# A Strand and a Charged Helix: Reading a Minibinder for Archease

The binder covers a patch of Archease, here from an unclassified Acidobacteriota, where a strand runs beside a helix rich in charged side chains. Every structure and every ranking here is computed; nothing has been measured in a laboratory.

The target, Archease: MPFRFIDHTGDVGFELEGGTLAELLSEAVAAFACTLTDRERLGSAESRELELAAPAPDLLLHALLEELLYLFERDGFLAREGRMELAGERPWRLRARLAGECRDPQRLPLKLLVKGITYHQLAVAERDGGFHGRVLLDI

The starting minibinder, 88 residues: MELRVRFGAMPRENEDGEMERVGVLTVSYQRGDLRLILSDPFKLSEADAQLDKRTELFLDFVPDVPPEDLEEVVEGIEEALEEAKKEQ

Predicted structure:
């Protein structure tokens, strides 16, 4: 399974798996969408493109998720999926092409209100054969 | 133009194996087709000396920033660093 929700002892968030870092970051987009709404009903006719730079994979993951939350707060935009292109390592540069829609509340109710993306227990680790990530949300 | 500058802090293990606190400053800048999110850490104990370094880093990524936008970026970084100083 590419991601798994955390909901234990008041901690809410998700864990991620990917064969590459780019795949892990794509799964983060999907996991965030599933956290906020019924992703199966989320369309993909609208797009956003962004560039992120960070010196480490965990900070890149955090910055990506913070921007997803911001786009939702500003525009109602929820990304159903994201295509990720990575370059470099000091800093890591990410081009993210997000596909989704601006939410119609009558059609897409929220499951959860997210206030922020925490740094608590934030981690991305490379293991044989892939990457593992963990992030907790402020609700 | 839209701009957000945010501060956070997290523990990280240093070269001696000791946990230390680092600050993370994230600048999100949008002008036209450009949407840049730049996240960079610094030793929290050095927050007082970070303004020029954070500004230079931003200019490395956006060397053609309009002067009025740069003024706002510098002010945002200053405000975020004032938050960081409270966490020292």
């Amino acid at each position: 399974m590419p991601f798994r929700f955390i909901d234990h002892t008041g901690d809410v968030g998700f864990e991620l798996e990917g064969g590459t870092l780019a795949e892990l970051l794509s799964e983060a987009v999907a996991a965030f969408a599933c956290t906020l709404t019924d992703r199966e009903r989320l369309g993909s006719a609208e797009s956003r493109e962004l560039e992120l730079a960070a010196p480490a994979p965990d900070l890149l993951l955090h910055a990506l998720l913070e921007e997803l939350l911001y786009l939702f707060e500003r525009d109602g935009f929820l990304a159903r999926e994201g295509r990720m292109e990575l370059a470099g390592e000091r800093p890591w540069r990410l081009r993210a092409r997000l596909a989704g829609e601006c939410r119609d509340p009558q059609r897409l109710p929220l499951k959860l209100l997210v206030k922020g993306i925490t740094y608590h227990q934030l981690a991305v680790a490379e293991r044989d054969g892939g990457f593992h990530g963990r992030v907790l949300l402020d609700i | 133009m839209e701009l957000r500058v945010r501060f956070g802090a997290m523990p990280r293990e240093n070269e001696d194996g000791e946990m230390e606190r680092v600050g993370v400053l994230t600048v999100s800048y949008q002008r036209g087709d450009l949407r840049l999110i730049l996240s960079d850490p610094f030793k929290l104990s050095e927050a007082d000396a970070q303004l020029d370094k954070r500004t230079e880093l931003f200019l490395d990524f956006v060397p053609d920033v309009p002067p009025e936008d740069l003024e706002e970026v510098v002010e945002g970084i200053e405000e975020a660093l004032e938050e960081a100083k409270k966490e020292q």

On the target, the strand spans Glu49 to Ala54 and leads into a loop at Pro55 and Ala56. The helix residues are Asp58, Leu59, Ala63, Glu66, Glu67, Tyr70 and Arg74, and Tyr119 sits in a nearby loop. The binder's strand 3 lines up with the target strand: the backbones of Arg35, Ile37 and Ser39 hydrogen-bond with Glu51 and Ala53. Its strand 1 brings charge to the helix, with Glu2 pairing with Arg74, Arg4 with Glu67 and Arg12 with Asp58. Each variant below changes the best design so far, called the parent.

## Arg12 to Met

What happens when Arg12, on the binder's strand 1, becomes Met? The variant ranks far worse in the predictions, and the parent stays. In the parent, Arg12 forms a salt bridge with the target's Asp58. The model cannot place the variant with confidence, so Met12 has no contacts worth reading. A likely reason is that uncharged Met cannot pair with an acid.

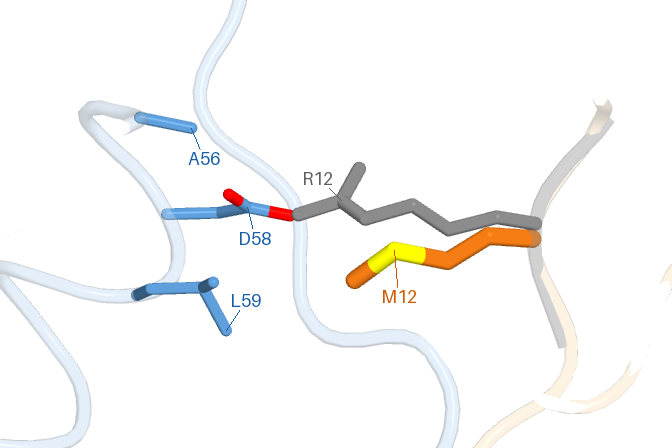
Close-up of Arg12 to Met, laid onto the earlier design's pose, with the old side chain gray, the new one orange and target residues Ala56, Asp58 and Leu59 blue. The close-ups each come from a single predicted structure, whose polar contacts are dashed; the discussion ignores those that don't recur across predictions.

## Arg12 to Lys with Arg35 to Glu

Suppose Arg12 becomes Lys, keeping its charge, while Arg35 on strand 3 becomes Glu, reversing its own. The pair is a poorer predicted binder, so the parent is kept. Arg35 had a salt bridge with the target's Glu67 and lay against Leu50, although it also sat near the like-charged Arg74. The variant's pose is too uncertain to show new contacts. Placing Glu near Glu67 probably brings repulsion, but the two mutations cannot be judged separately.

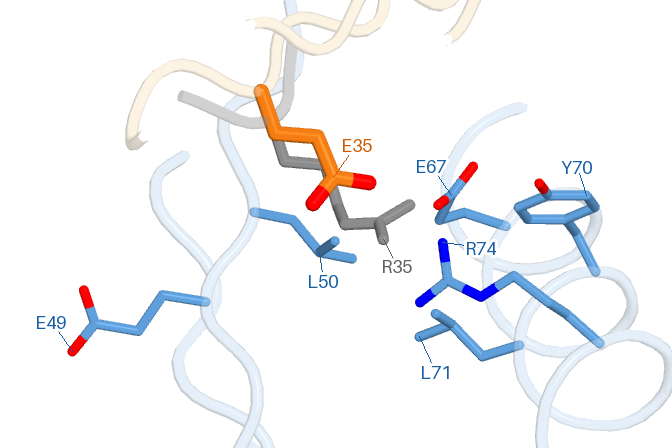
Close-up of Arg35 to Glu, with target residues Glu49, Leu50, Glu67, Tyr70, Leu71 and Arg74.

## Arg4 to Lys with Leu38 to Met

Both of these mutations look mild: Arg4 to Lys on strand 1 keeps the charge, and Leu38 to Met on strand 3 keeps a nonpolar side chain. Does the pair hold up? Computed binding goes down by a large margin, and neither mutation is carried forward. In the parent, Arg4 pairs with Glu67 and rests on Tyr70, while Leu38 lies against Ala53. No reliable pose replaces these contacts, and nothing shows which mutation matters more.

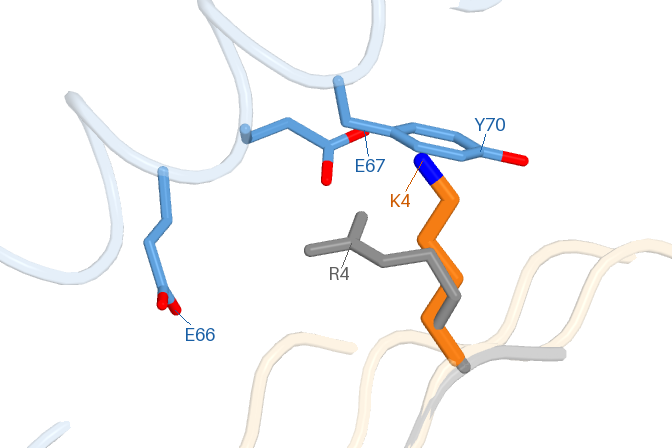
Close-up of Arg4 to Lys, laid onto the earlier design's pose, with target residues Glu66, Glu67 and Tyr70.

## Leu36 to Gln

Can a polar side chain replace Leu36 on strand 3? The variant ranks about level with the parent, which therefore stays. Leu36 lay against the target's Glu51; Gln36 hydrogen-bonds to it instead. The binder's Leu34 also gains contacts with Glu49, Leu50 and Glu51. Against that, Glu2 no longer rests on Arg74, Arg4 loses its salt bridge with Glu67, and Gln30 loses its hydrogen bond to Arg74. These gains and losses may roughly cancel.

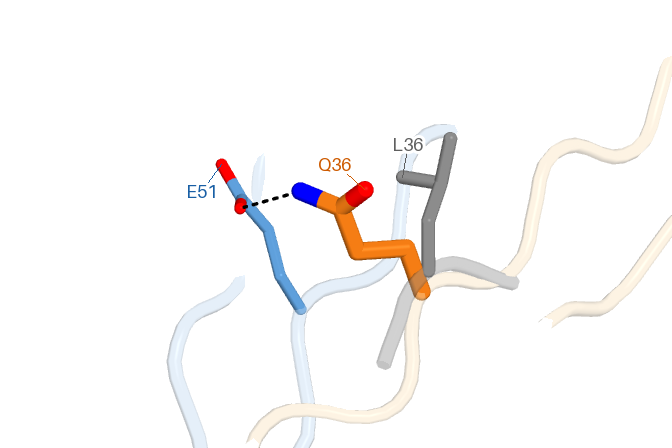
Close-up of Leu36 to Gln, with target residue Glu51.

## Gln30 to Arg with Pro41 to Lys

What if two positive charges are added, Arg in place of Gln30 on strand 2 and Lys in place of Pro41 on strand 3? The result is a large predicted loss, and the parent is unchanged. Gln30 had hydrogen-bonded to the target's Arg74, and Pro41 had lain against Pro55 and Leu59. The new pose is not trustworthy. Arg30 would face a like charge and Lys41 a nonpolar patch, so either could hurt; the variant does not separate them.

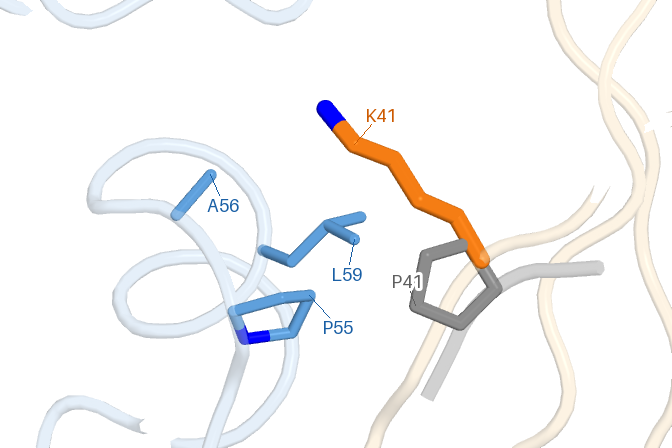
Close-up of Pro41 to Lys, with target residues Pro55, Ala56 and Leu59.

## Glu72 to Val

Glu72 sits on the binder's helix 2 and has no steady contact with the target. Does it matter if it becomes Val? The variant is predicted to bind far better and becomes the new parent. Val72 has no steady contact with the target either. The one gain listed lies elsewhere: the binder's Ser28 now hydrogen-bonds to Glu67. That alone hardly accounts for so large a change, and the contacts leave the cause open.

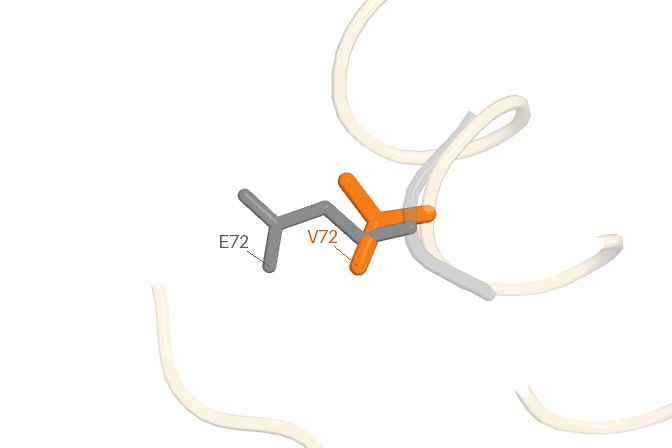
Close-up of Glu72 to Val, with no target residue close enough to be drawn.

## Glu2 to Pro with Ser28 to Asp

Now Glu2 on strand 1 becomes Pro and Ser28 on strand 2 becomes Asp. How does the pair fare? It ranks far worse, and the parent stands. Glu2 had bridged to Arg74, hydrogen-bonded to Tyr70 and rested on both, while Ser28 had hydrogen-bonded to Glu67. The variant has no dependable pose. Pro cannot supply Glu2's negative charge, and Asp28 would put an acid near Glu67; the shares of blame are unknown.

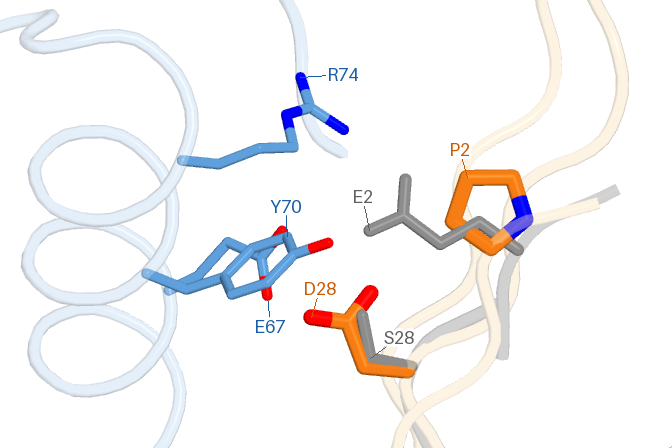
Close-up of Glu2 to Pro and Ser28 to Asp, laid onto the earlier design's pose, with target residues Glu67, Tyr70 and Arg74.

## Arg4 to Asn

Arg4 is now changed alone, to Asn. Is a smaller polar side chain enough? It is a far poorer predicted binder, and the mutation is dropped. The parent's Arg4 pairs with Glu67 and rests on Tyr70, whereas Asn4 is not placed confidently. Asn is polar but neutral, so it probably cannot make up for the lost charge pairing.

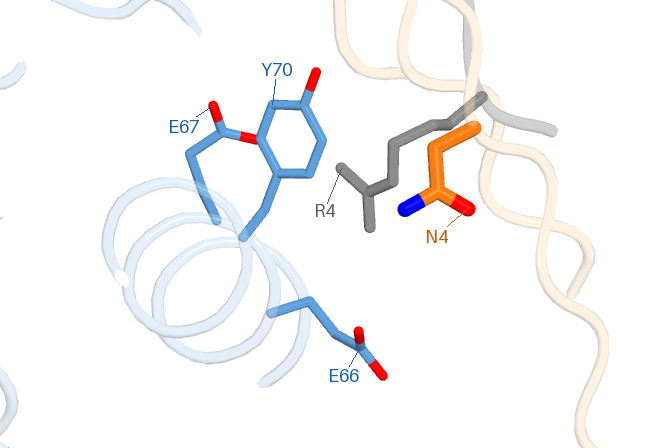
Close-up of Arg4 to Asn, with target residues Glu66, Glu67 and Tyr70.

## Leu38 to Ala

How much side chain does position 38 need? With Leu38 cut back to Ala, computed binding goes down sharply, and the parent remains. Leu38 had lain against the target's Ala53. Ala38 touches Ala54 instead, and its backbone hydrogen-bonds with Ala53, while the binder's Leu34 gains contact with Leu50. The smaller side chain probably covers less nonpolar surface, and the new contacts do not make up for it in the ranking.

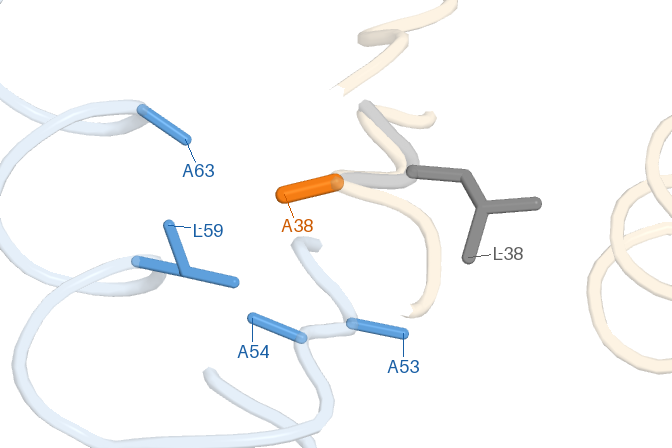
Close-up of Leu38 to Ala, with target residues Ala53, Ala54, Leu59 and Ala63.

## Arg4 to Tyr

Could an aromatic side chain take over from Arg4? Tyr4 brings a large predicted loss, so Arg4 stays. The contacts look generous: Tyr4 rests on Glu66 and Tyr70 and hydrogen-bonds to Glu67, both to its side chain and to its backbone. What is missing is the salt bridge with Glu67. Beside two acids, a neutral side chain may be a weak substitute for a positive one, however many contacts it makes.

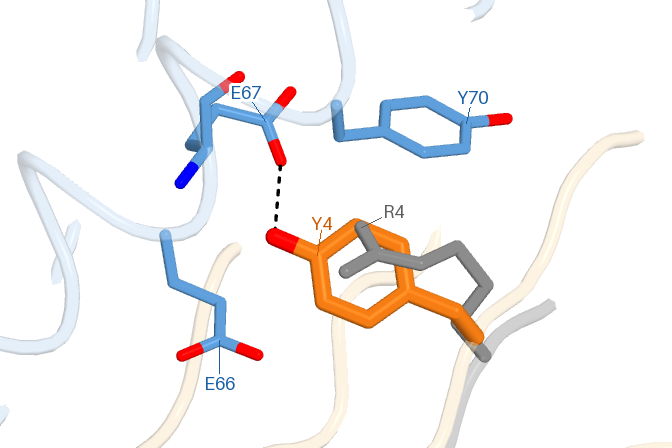
Close-up of Arg4 to Tyr, with target residues Glu66, Glu67 and Tyr70.

## Ser39 to Gly

Ser39, on strand 3, meets the target through its backbone, which hydrogen-bonds with Ala53. Is its side chain dispensable? With Gly39 the variant ranks far worse, and the parent holds. Yet Gly39 keeps the same backbone hydrogen bond, so the contacts do not explain the drop.

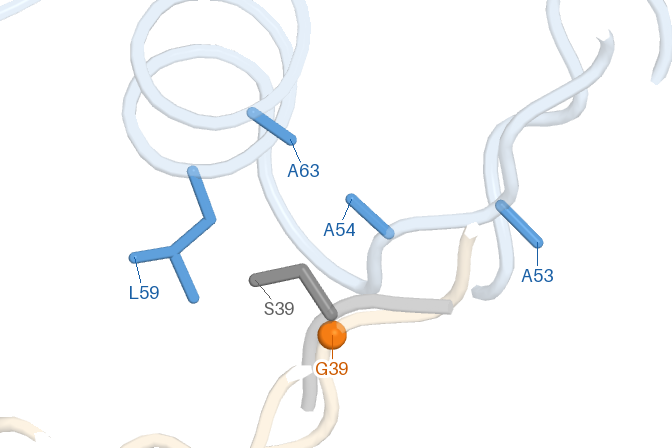
Close-up of Ser39 to Gly, with target residues Ala53, Ala54, Leu59 and Ala63.

## Ala9 to Val

Ala9, on strand 1, only grazes the target's Tyr119. What does a slightly larger Val do there? The variant is predicted to bind far worse and is set aside. Val9 touches Tyr119 just as lightly. Elsewhere, the binder's Met10 gains contact with Leu59 and Phe61 with Pro91, but three hydrogen bonds go: Glu2 to Tyr70, Ser28 to Glu67 and Gln30 to Arg74. Losing those polar contacts may be what costs the design.

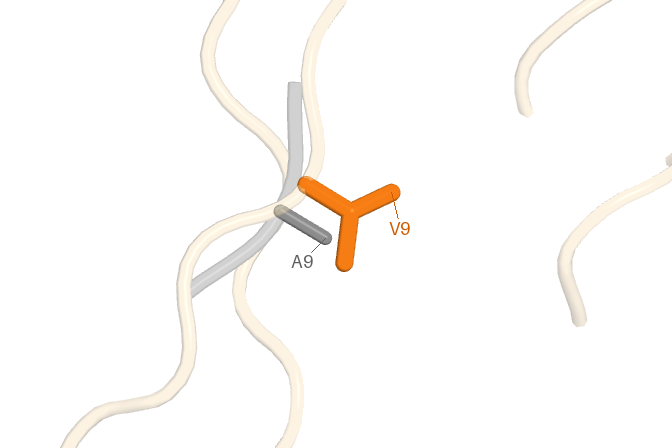
Close-up of Ala9 to Val, with no target residue close enough to be drawn.

## Arg6 to Met

Arg6, on strand 1, forms a salt bridge with the target's Glu66. Can Met stand in? No: it ranks far worse, and the parent keeps Arg6. The model gives no clear position for Met6. Its side chain is neither charged nor strongly polar, which may suit it poorly to a place beside an acid.

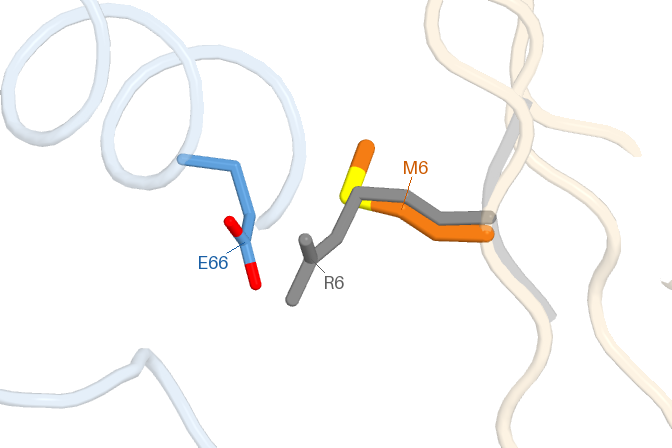
Close-up of Arg6 to Met, with target residue Glu66.

## Arg12 to Ala

What if Arg12 is trimmed to Ala? Predicted binding falls by a large margin, and Arg12 is retained. The salt bridge with Asp58 disappears, and Ala12 makes no steady contact with the target. As with Met12, the likely cost is the missing positive charge.

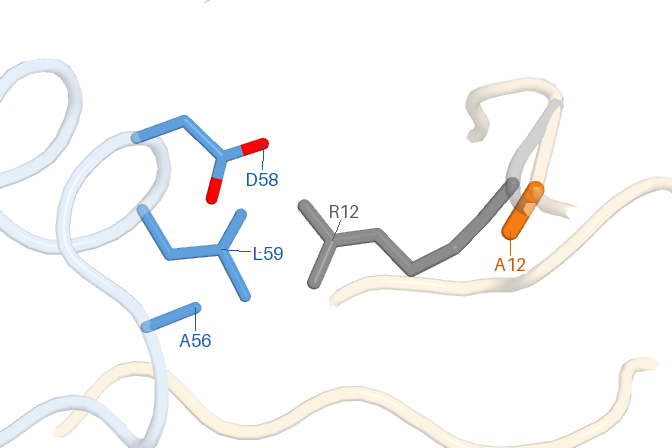
Close-up of Arg12 to Ala, with target residues Ala56, Asp58 and Leu59.

## Glu2 to Ala with Ile37 to His

Glu2 becomes Ala while Ile37, in the middle of strand 3, becomes His. What does the pair do? It is a much poorer predicted binder, and the parent stays. Glu2 contacts Tyr70 and Arg74; Ile37 lies against Leu50, Leu52 and Glu67, and its backbone hydrogen-bonds with Glu51 and Ala53. No firm pose emerges for the variant. Ala2 lacks the charge to pair with Arg74, and His37 is more polar than Ile, but their effects cannot be told apart.

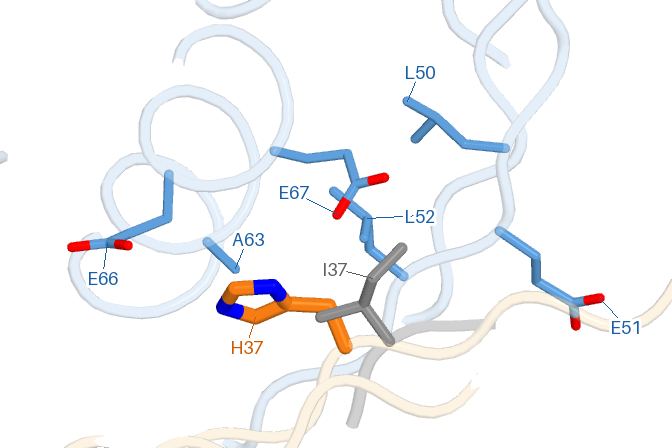
Close-up of Ile37 to His, with target residues Leu50, Glu51, Leu52, Ala63, Glu66 and Glu67.

## Arg6 to Asn with Leu36 to Tyr

Arg6 becomes Asn and Leu36 becomes Tyr. Does the design gain or lose? It is a better predicted binder, and both mutations enter the new parent. Asn6 gives up the salt bridge with Glu66 but still rests against it, and Tyr36 lies against Glu51 as Leu36 did. Nearby, the binder's Arg4 now pairs with Glu66 as well as Glu67, and Arg35 reaches Tyr70. Arg4 may thus make up for the charge lost at position 6, though the gain belongs to the pair, not to either mutation.

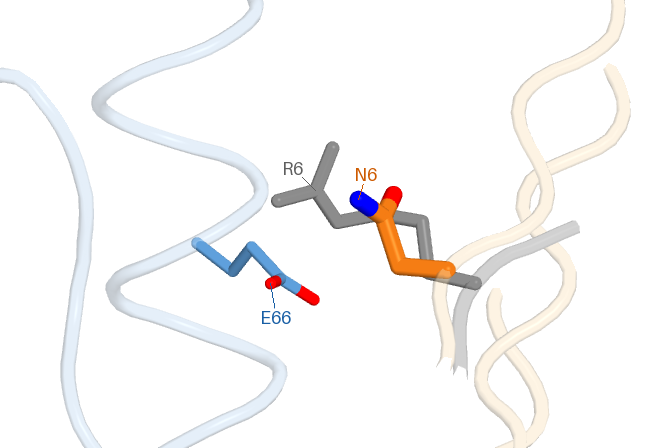
Close-up of Arg6 to Asn, with target residue Glu66.

## Ile37 to Tyr

Would a large aromatic side chain do well at position 37? Tyr37 ranks far worse than the new parent, which is kept. The backbone hydrogen bonds with Glu51 and Ala53 survive, as do contacts with Leu52 and Glu67. Contact with Leu50 is lost, and Ala63 and Glu66 are newly touched. Meanwhile Arg4 loses its hold on Glu66, and Glu2 no longer rests on Tyr70. The bulkier Tyr may be disturbing these neighbors.

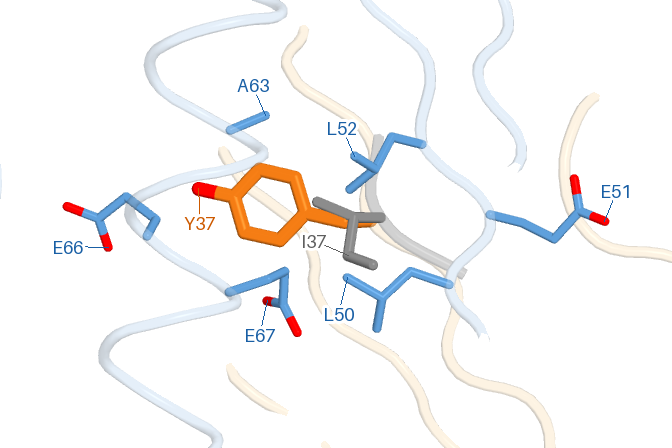
Close-up of Ile37 to Tyr, with target residues Leu50, Glu51, Leu52, Ala63, Glu66 and Glu67.

## The Best Design

The overall best is the parent carrying Asn6, Tyr36 and Val72. It ranks far better than the starting design, and its predicted interface is confident.

The final sequence: MELRVNFGAMPRENEDGEMERVGVLTVSYQRGDLRYILSDPFKLSEADAQLDKRTELFLDFVPDVPPEDLEVVVEGIEEALEEAKKEQ

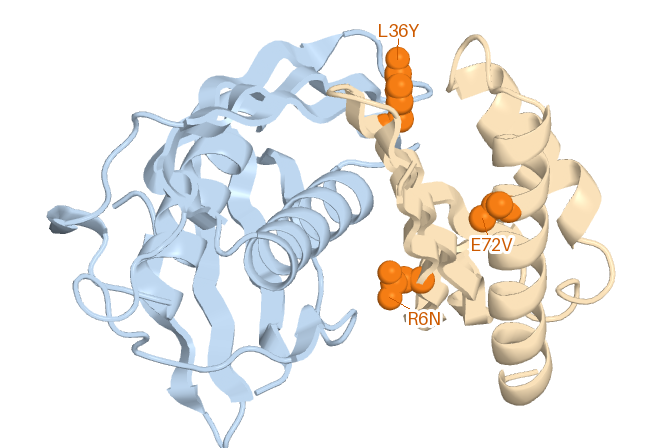
The whole final complex, with the target pale blue, the binder pale orange and the side chains that differ from the start shown as orange spheres.

## What This Target Wants from a Binder

The predictions favor positive charge on strand 1 facing the target's acids. Arg12 opposite Asp58 ranks above Met and Ala, and Arg4 beside Glu66 and Glu67 ranks above Asn and Tyr. Lys was tried at each position only alongside another mutation, so whether it could serve is unsettled. Position 6 is freer: Met ranks poorly, but Asn is accepted together with Tyr36.

Along strand 3, the predictions favor nonpolar side chains of the right size: Leu rather than Ala at 38, and Ile rather than Tyr at 37. Position 36, beside Glu51, is more tolerant, since Gln matches Leu and Tyr appears in the best design. Ser39 and Ala9 are best left alone, even though the contacts explain the first poorly and the second only in part.

Some advice rests on paired mutations and stays tentative: keep Glu2 near Arg74, avoid acids at 28 and 35 near Glu67, and avoid positive charge at 30 near Arg74 or at 41 against Pro55 and Leu59. Finally, Val72 shows that a residue without steady target contact can still shift the prediction strongly, for reasons the contacts do not reveal.